# Substitutions in a minibinder against UPF0225 protein XA26_19270

The target was UPF0225 protein XA26_19270, from Actinomycetota.

Target sequence: MTDHPCPCGTGLPYDECCGPLHSGARQAATAVALMRSRFSAFALGDVDYLLTSWHPDSRPSELSLDEDIVWRRLQIVDAEAGGEESTDGVVEFRAQYVHDGKRHILHERSRFERVKGRWRYLDGQIYE

Starting binder sequence: QRLVFRQFRVRYIDKDGNRRYVAYALVYEAGENGQTPLEAIRDKVIALEKSGATIESIELETGDFAEKKELEALQ

The predicted pose of the binder on its target:
Amino acid sequence: MTDHPCPCGTGLPYDECCGPLHSGARQAATAVALMRSRFSAFALGDVDYLLTSWHPDSRPSELSLDEDIVWRRLQIVDAEAGGEESTDGVVEFRAQYVHDGKRHILHERSRFERVKGRWRYLDGQIYE
Amino acid sequence: QRLVFRQFRVRYIDKDGNRRYVAYALVYEAGENGQTPLEAIRDKVIALEKSGATIESIELETGDFAEKKELEALQ
Repeated sequence: MTDHPCPCGTGLPYDECCGPLHSGARQAATAVALMRSRFSAFALGDVDYLLTSWHPDSRPSELSLDEDIVWRRLQIVDAEAGGEESTDGVVEFRAQYVHDGKRHILHERSRFERVKGRWRYLDGQIYE
Repeated sequence: QRLVFRQFRVRYIDKDGNRRYVAYALVYEAGENGQTPLEAIRDKVIALEKSGATIESIELETGDFAEKKELEALQ
């Protein structure tokens, strides 16, 4: 169903937004685009994409996701650098999730770097 | 108490002697009447140890400073 909205919240269909990034047909042009693609991957349980998009210096050999988490909404709060011509960037976001019927917000500031021309997630710091 | 999303990073030596590194993205209930970070990751650690692993470290990647200090103090 190519008209399903992308989980990342751009308002575009998944197949016109994060889908091509998940399939490898396109690469994220900016740190924000990578962040959106990783949020969509969390929402869809796409562990392979999450590992592949991780910076090799911080990439785990395995990622285990709690399947009871439902990711509802992503809000990009701020971005520092991370543009098409940048080699690094920081994205601050708020992600709404539901677990066991309770709604919560993950508020995080994530660092990104290009590795061989491709954006990669390095690490993040949660705000409480 | 509050429901929190946290990412744990567990480094271990597997039964064959290889260094491994697994990330666990978990939700648990934190606070006075909830779980400590170590309690939240306990079943995963036990499963690794039963598989023959020797745990080298457990780090809380996504958590506040107090939670990270608590986890460090318990190891």

All structures and binding outcomes described here were predicted by computation, and none was measured in an experiment.

## The binder's strands and loops

The first candidate carried F5I, in the binder's first strand. The starting design could not be placed reliably on the target, so Phe5 had no assignable partners. The candidate came out behind in the prediction and was set aside. Its placement was also uncertain, leaving no contacts to explain the cost of exchanging an aromatic ring for a smaller, branched side chain.

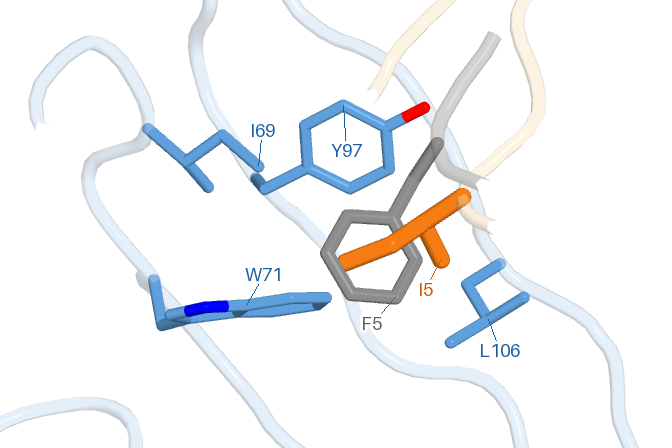
F5I is shown with target Ile69, Trp71, Tyr97 and Leu106, with the old side chain in gray, the new one in orange and target residues in blue. Only one of the repeated predictions is pictured each time, with dashes for its possible hydrogen bonds; only those that persist from model to model count as bonds in the text.

The next candidate combined Y21S, in the second strand, with E61D, in a loop. Neither original residue had contacts that could be trusted. The pair came out ahead in the prediction and became the working design, now with a defined position on the target. Binder Ser21 formed backbone-to-backbone hydrogen bonds with target Ser61 and Glu62, and its hydroxyl bonded to the backbone of that same serine. Binder Asp61 only grazed target Gly124. A small polar residue may have let the binder strand lie against the target strand, but neither substitution was tested alone, so the credit belonged to the pair.

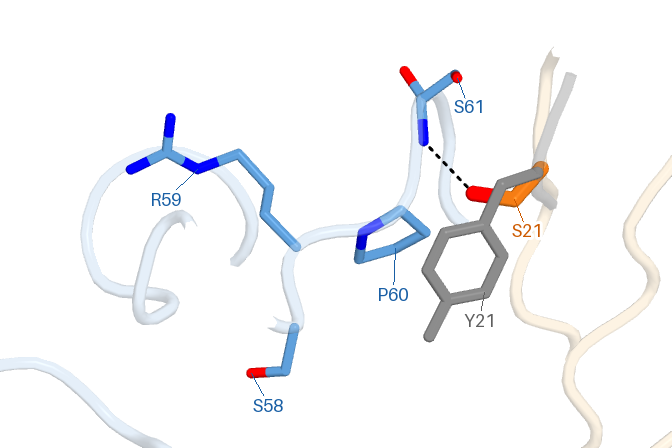
Y21S is shown with target Ser58, Arg59, Pro60 and Ser61.

Q7G removed a first-strand side chain that rested against target Trp54. The prediction put this candidate behind the working design, and the binder no longer had a dependable placement. Glycine offered nothing to lay against the indole ring and may also have made the strand too flexible.

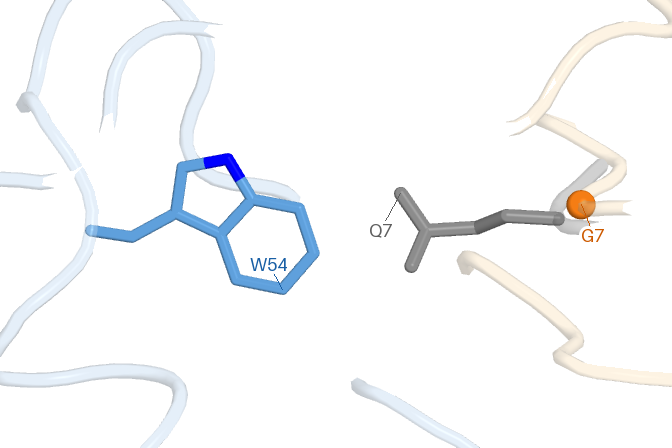
Q7G is shown beside target Trp54.

F5M replaced binder Phe5, which now sat among target Ile69, Trp71, Tyr97 and Leu106 and made a backbone hydrogen bond to the tyrosine. This candidate came out behind in the prediction. Methionine reached the same residues but lacked the hydrogen bond, while binder Ala25 lost its backbone pairing with target Ser64 and Asp66 and its contact with target Leu65. A flexible chain probably seated the binder less precisely in this hydrophobic patch than a flat, rigid ring did.

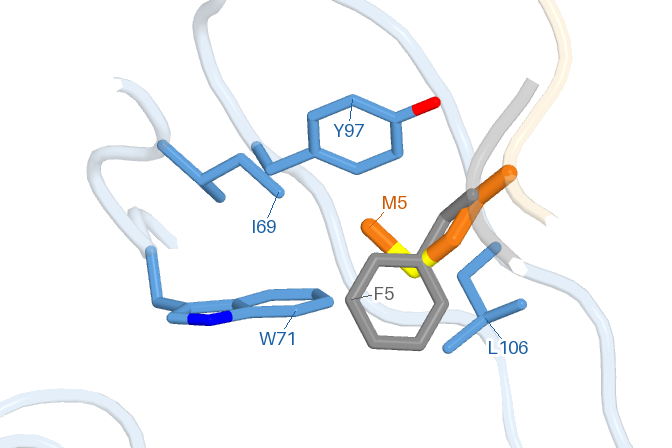
F5M is shown among target Ile69, Trp71, Tyr97 and Leu106.

R2N and V4F were introduced together. Binder Arg2 had formed a salt bridge with target Glu128, and binder Val4 had lightly brushed target Tyr97. In the prediction, the pair came out behind. Asn2 found no lasting partner, and Phe4, despite its size, still only skimmed the tyrosine. Binder Leu26 gained contact with target Asp66, while binder Ala25 left target Leu65. The lost charge pair was a plausible cause, although the two substitutions could not be separated.

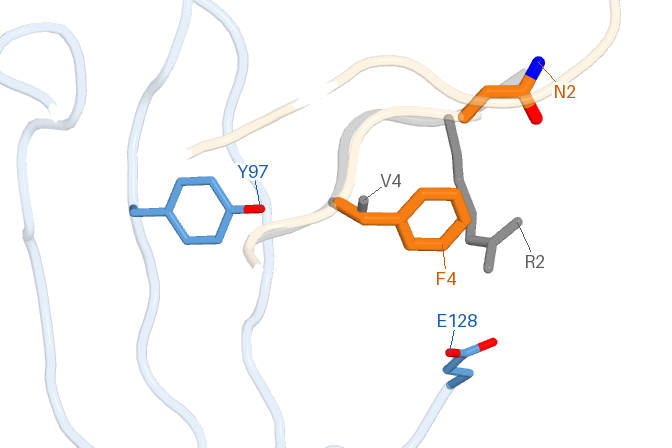
V4F and R2N are shown with target Tyr97 and Glu128.

F5V again changed the binder phenylalanine lodged among target Ile69, Trp71, Tyr97 and Leu106. It came out far behind in the prediction, and no reliable bound arrangement remained. Valine was probably too short to span the patch. Together with the isoleucine and methionine results, this suggested that the site called for the size and shape of a ring as well as hydrophobicity.

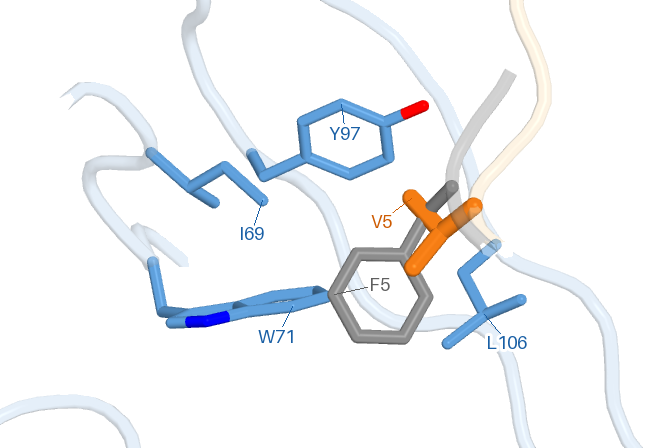
F5V is shown with target Ile69, Trp71, Tyr97 and Leu106.

A25W altered the second strand where binder Ala25 paired its backbone with target Ser64 and Asp66 and lay against target Leu65. The candidate fell behind in the prediction, and its position on the target became uncertain. There was probably too little room for an indole where the two backbones approached so closely.

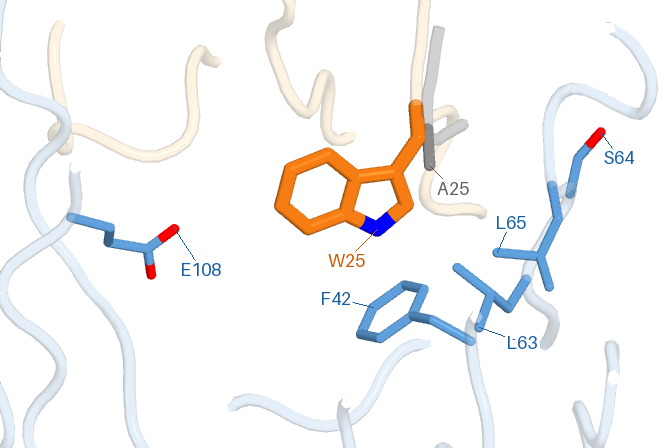
A25W is shown with target Phe42, Leu63, Ser64, Leu65 and Glu108.

## The target's C-terminal segment and Trp54

T62L changed a binder loop threonine that had only marginal contact with target Gly124. It came out behind the working design in the prediction. Leu62 made a similarly faint contact with target Ile126, and binder Ala25 lost its packing against target Leu65. The leucine apparently gave up a hydroxyl without burying enough hydrophobic surface in return.

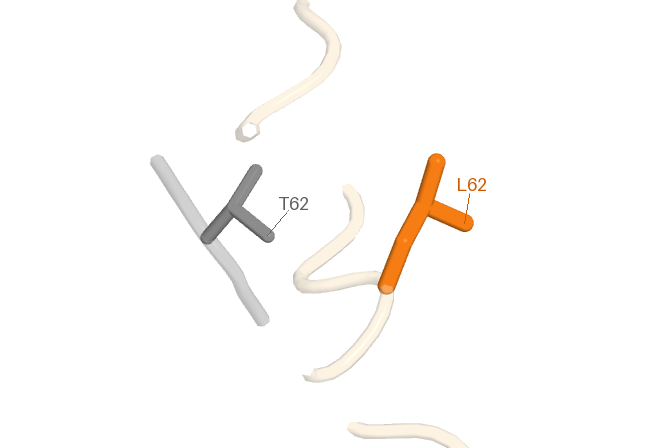
T62L is shown with the old binder laid onto the new pose and no target residue near enough to draw.

Q7A shortened the binder glutamine that leaned on target Trp54 to a methyl group. The prediction placed this candidate far behind, with no trustworthy position for the binder. Because alanine lacks the backbone freedom of glycine, flexibility alone could not explain both results at this position. The likelier common cause was the loss of a side chain long enough to reach the tryptophan.

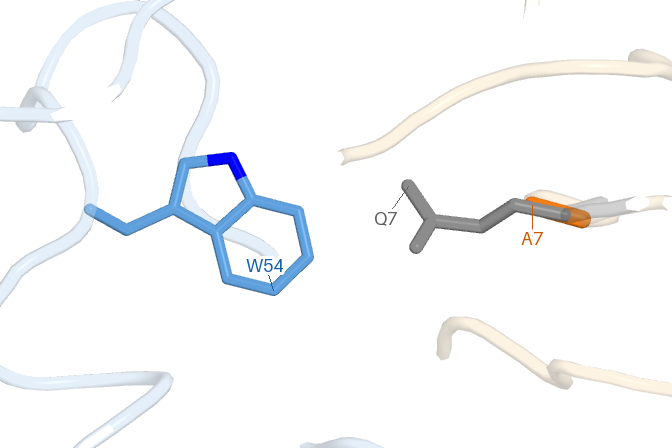
Q7A is shown beside target Trp54.

D64T replaced a binder loop aspartate that had no persistent contact with the target. This candidate came out far ahead in the prediction and became the working design. Thr64 settled against target Ile126 and Glu128. Binder Asp61 also paired its backbone with target Gly124, binder Thr62 met target Glu108, and binder Gln7 hydrogen-bonded to target Tyr121, although the hydroxyl of binder Ser21 released target Ser61. Removing a negative charge near the target's Glu128 probably eased repulsion, while the threonine methyl group suited the neighboring isoleucine.

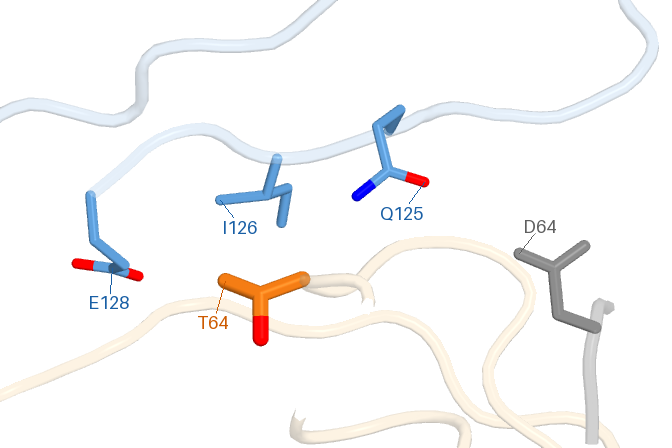
D64T is shown with target Gln125, Ile126 and Glu128, with the old binder laid onto the new pose.

## The binder's second strand and second helix

V22K put a lysine where binder Val22 had rested on target Glu62. It came out far behind in the prediction. Lys22 kept that contact and added a salt bridge to the glutamate, but the recently gained contacts of binder Gln7, Asp61 and Thr62 disappeared. Valine branches at its β-carbon and favors an extended backbone, so it may have supported the strand in a way that a new charge pair could not replace.

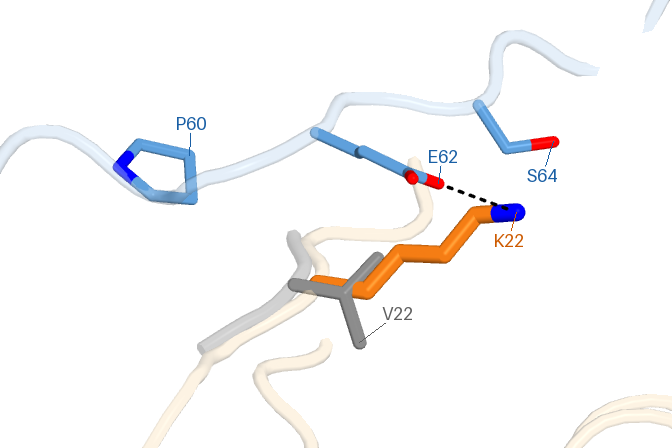
V22K is shown with target Pro60, Glu62 and Ser64.

In the second helix, K68N replaced a binder lysine whose side chain hydrogen-bonded to the backbone of target Gly124. The prediction left this candidate far behind. Asn68 had no stable partner, and contacts were lost between binder Arg6 and target Ile126, binder Gln7 and target Tyr121, and binder Ala25 and target Leu65. Hydrogen bonds gained from binder Tyr12 and Ser21 to target Glu62 and Ser61, respectively, did not compensate. Asparagine was probably too short to bridge from the helix to the target backbone.

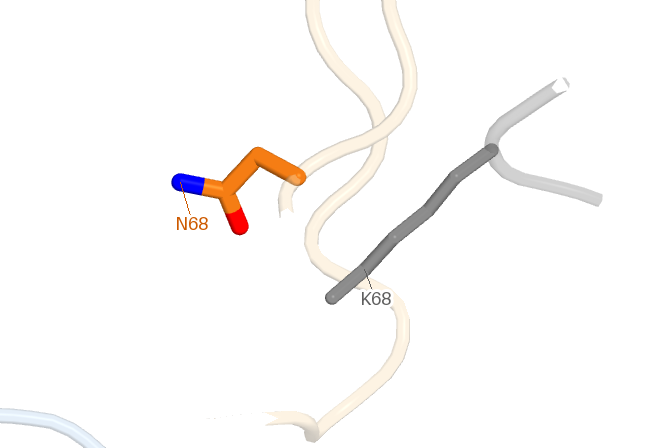
K68N is shown with the old binder laid onto the new pose and no target residue within drawing distance.

A25G removed the methyl group of binder Ala25, which touched target Leu65 and paired its backbone with target Ser64 and Asp66. This candidate came out far behind in the prediction. Gly25 merely skimmed target Ser64, Asp66 and Ile69. Binder Val27 lost its backbone bond to target Asp66, and binder Leu3 and Gln7 parted from target His99 and Tyr121, respectively, although binder Ser21 and Asp61 gained contacts. Glycine probably loosened the strand pairing. Given the tryptophan result, alanine appeared to balance small size with backbone restraint.

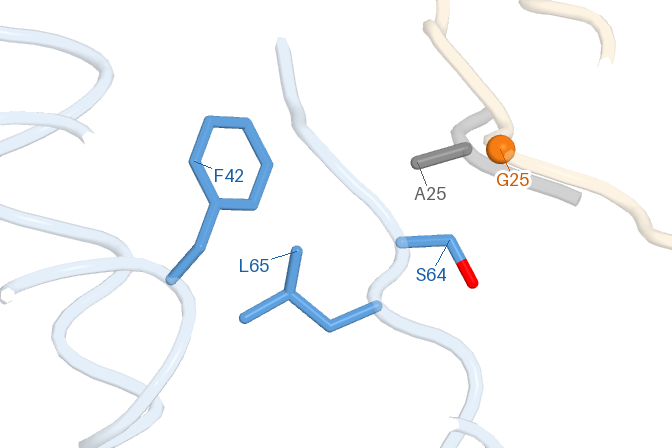
A25G is shown with target Phe42, Ser64 and Leu65.

V27A trimmed binder Val27, which lay against target Ile69 and His99 and made a backbone hydrogen bond to target Asp66. It came out ahead in the prediction and was carried into the working design. Ala27 retained the hydrogen bond and the isoleucine contact, and binder Leu26 now met target Asp66. Binder Phe5 lost contact with target Leu106, as did binder Ala25 with target Leu65. The smaller side chain may have let the strand end settle more easily, but the contacts did not clearly explain the gain.

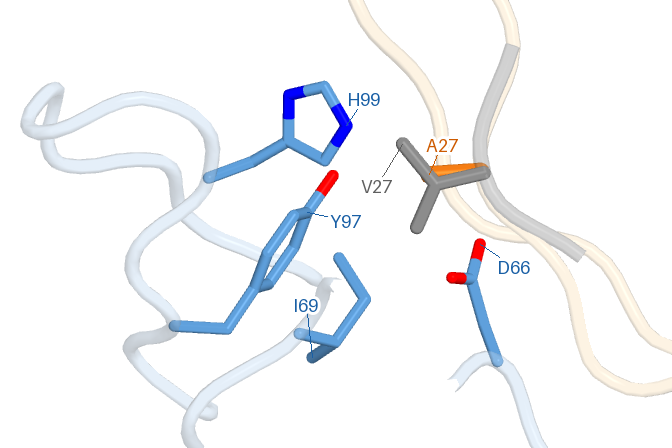
V27A is shown with target Asp66, Ile69, Tyr97 and His99.

## The flanks of the interface and the paired strand

G63Y replaced a binder loop glycine whose backbone hydrogen-bonded to target Gln125 and Ile126. The candidate ended up behind in the prediction. Tyr63 kept only the bond to the isoleucine, and binder Lys68 lost its hold on target Gly124, although binder Phe5 regained target Leu106. A bulky side chain may have disturbed a loop conformation that glycine adopted easily.

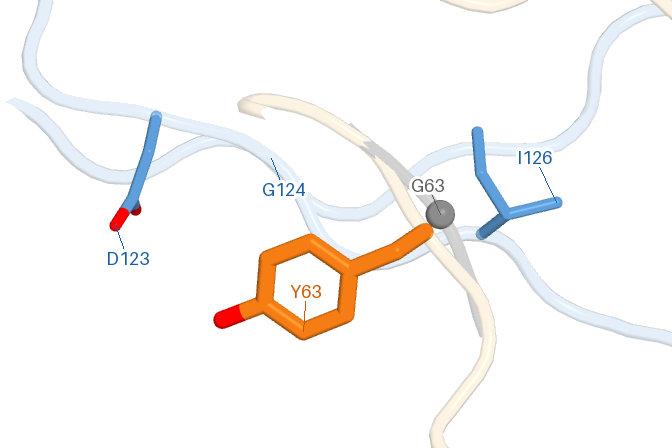
G63Y is shown with target Asp123, Gly124 and Ile126.

L3V shortened binder Leu3, a first-strand residue in contact with target Tyr97, His99 and His104. It came out about level in the prediction, and the working design kept its leucine. Of those partners, Val3 reached only His104, but binder Ala27 picked up target His99 and binder Phe5 made a backbone hydrogen bond to target Tyr97. These neighboring contacts may have offset the shorter reach.

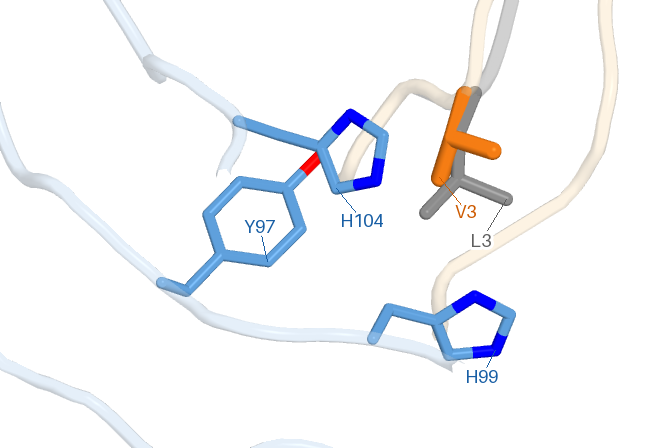
L3V is shown with target Tyr97, His99 and His104.

F65E exchanged a phenylalanine in the binder's second helix, which had leaned on target Gln125, for glutamate. The prediction put this candidate ahead, and it became the working design. Glu65 itself made no lasting target contact. Binder Phe5 recovered target Leu106, and the hydroxyl of binder Ser21 again bonded to target Ser61, while binder Ala27, Asp61 and Thr62 lost contacts with target Ile69, Gly124 and Glu108, respectively. A charged, helix-favoring residue may have suited a partly exposed site, though the mixed contact changes left the reason open.

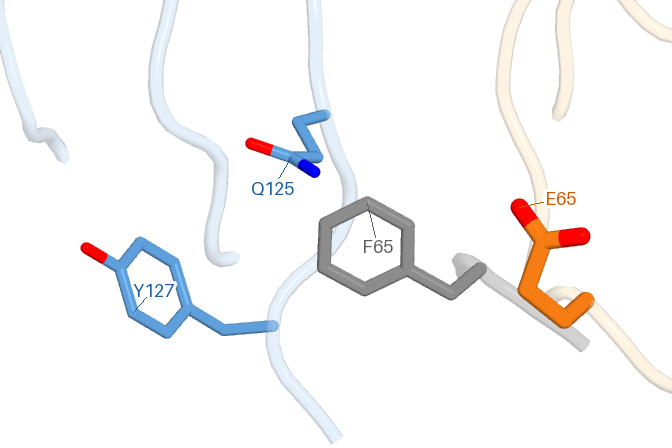
F65E is shown with target Gln125 and Tyr127.

V22I added a carbon to the binder valine lying against target Glu62. This candidate and the working design came out roughly even in the prediction, so valine stayed. Ile22 made the same contact, and nothing changed elsewhere. Unlike lysine, isoleucine preserved the β-branched, hydrophobic character that this strand position seemed to prefer.

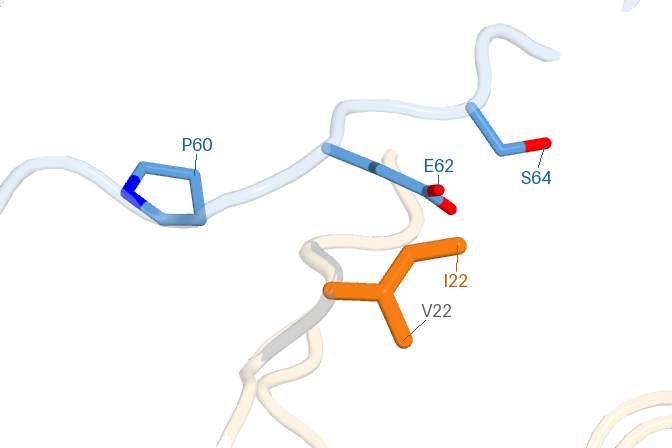
V22I is shown with target Pro60, Glu62 and Ser64.

A27R was combined with G63Q. In the working design, binder Ala27 made only a backbone hydrogen bond to target Asp66, and binder Gly63 by then just brushed target Ile126. The pair came out behind in the prediction. Arg27 kept the backbone bond, lay against target Asp66, Asp68, Ile69 and His99, formed salt bridges with both aspartates and hydrogen-bonded to the histidine. Binder Gln63 paired its backbone with target Ile126, while binder Leu3 lost target Tyr97. These richer contacts did not explain the outcome. Immobilizing an arginine or giving up the loop glycine might have been costly, but neither substitution could be singled out.

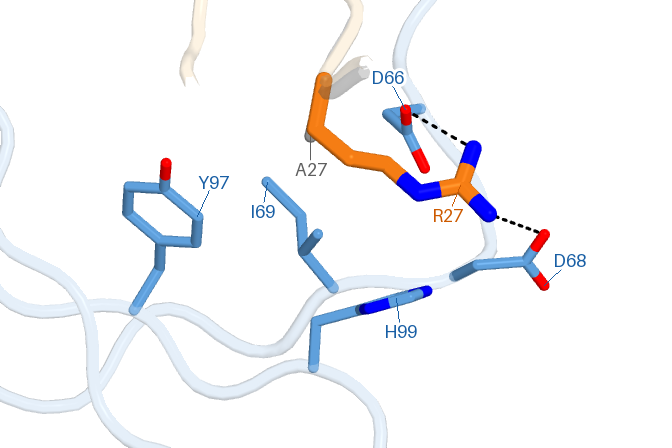
A27R is shown with target Asp66, Asp68, Ile69, Tyr97 and His99.

## The interface as a whole

The best design carried Y21S, E61D, D64T, V27A and F65E. It came out far ahead of the starting design in the prediction, with a confidently modelled interface.

Final binder sequence: QRLVFRQFRVRYIDKDGNRRSVAYALAYEAGENGQTPLEAIRDKVIALEKSGATIESIELDTGTEAEKKELEALQ

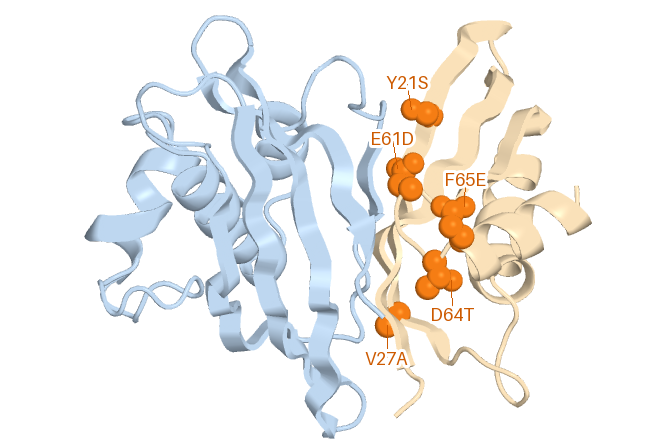
The final complex is shown with the target in pale blue, the binder in pale orange and the side chains that differ from the start as orange spheres.

The predictions favored a binder whose second strand, from Ser21 to Ala27, ran along target Ser61 to Asp66 and held it through backbone hydrogen bonds. Small residues occupied alternate binder positions: serine at 21, which was tested only alongside E61D, and alanine at 23, 25 and 27, of which 23 was never varied. Position 22 did about equally well with valine or isoleucine.

On the binder's first strand, the predictions favored phenylalanine at 5 for the patch formed by target Ile69, Trp71, Tyr97 and Leu106, and glutamine at 7 to reach target Trp54. Position 3 accepted leucine or valine. Near the target's C-terminus, the preferred binder residues were threonine at 62, glycine at 63, neutral threonine over aspartate at 64, and glutamate over phenylalanine at 65. Lysine was strongly preferred to asparagine at 68, although its hydrogen bond was not among the final contacts.

The changes to avoid, according to the predictions, were aliphatic replacements for binder Phe5, truncation of Gln7, glycine or a bulky ring at 25, lysine at 22, and larger side chains at 62 or 63. Added salt bridges did not ensure better predicted binding, which seemed to depend more on preserving the strand pairing and the fit of the aromatic anchor.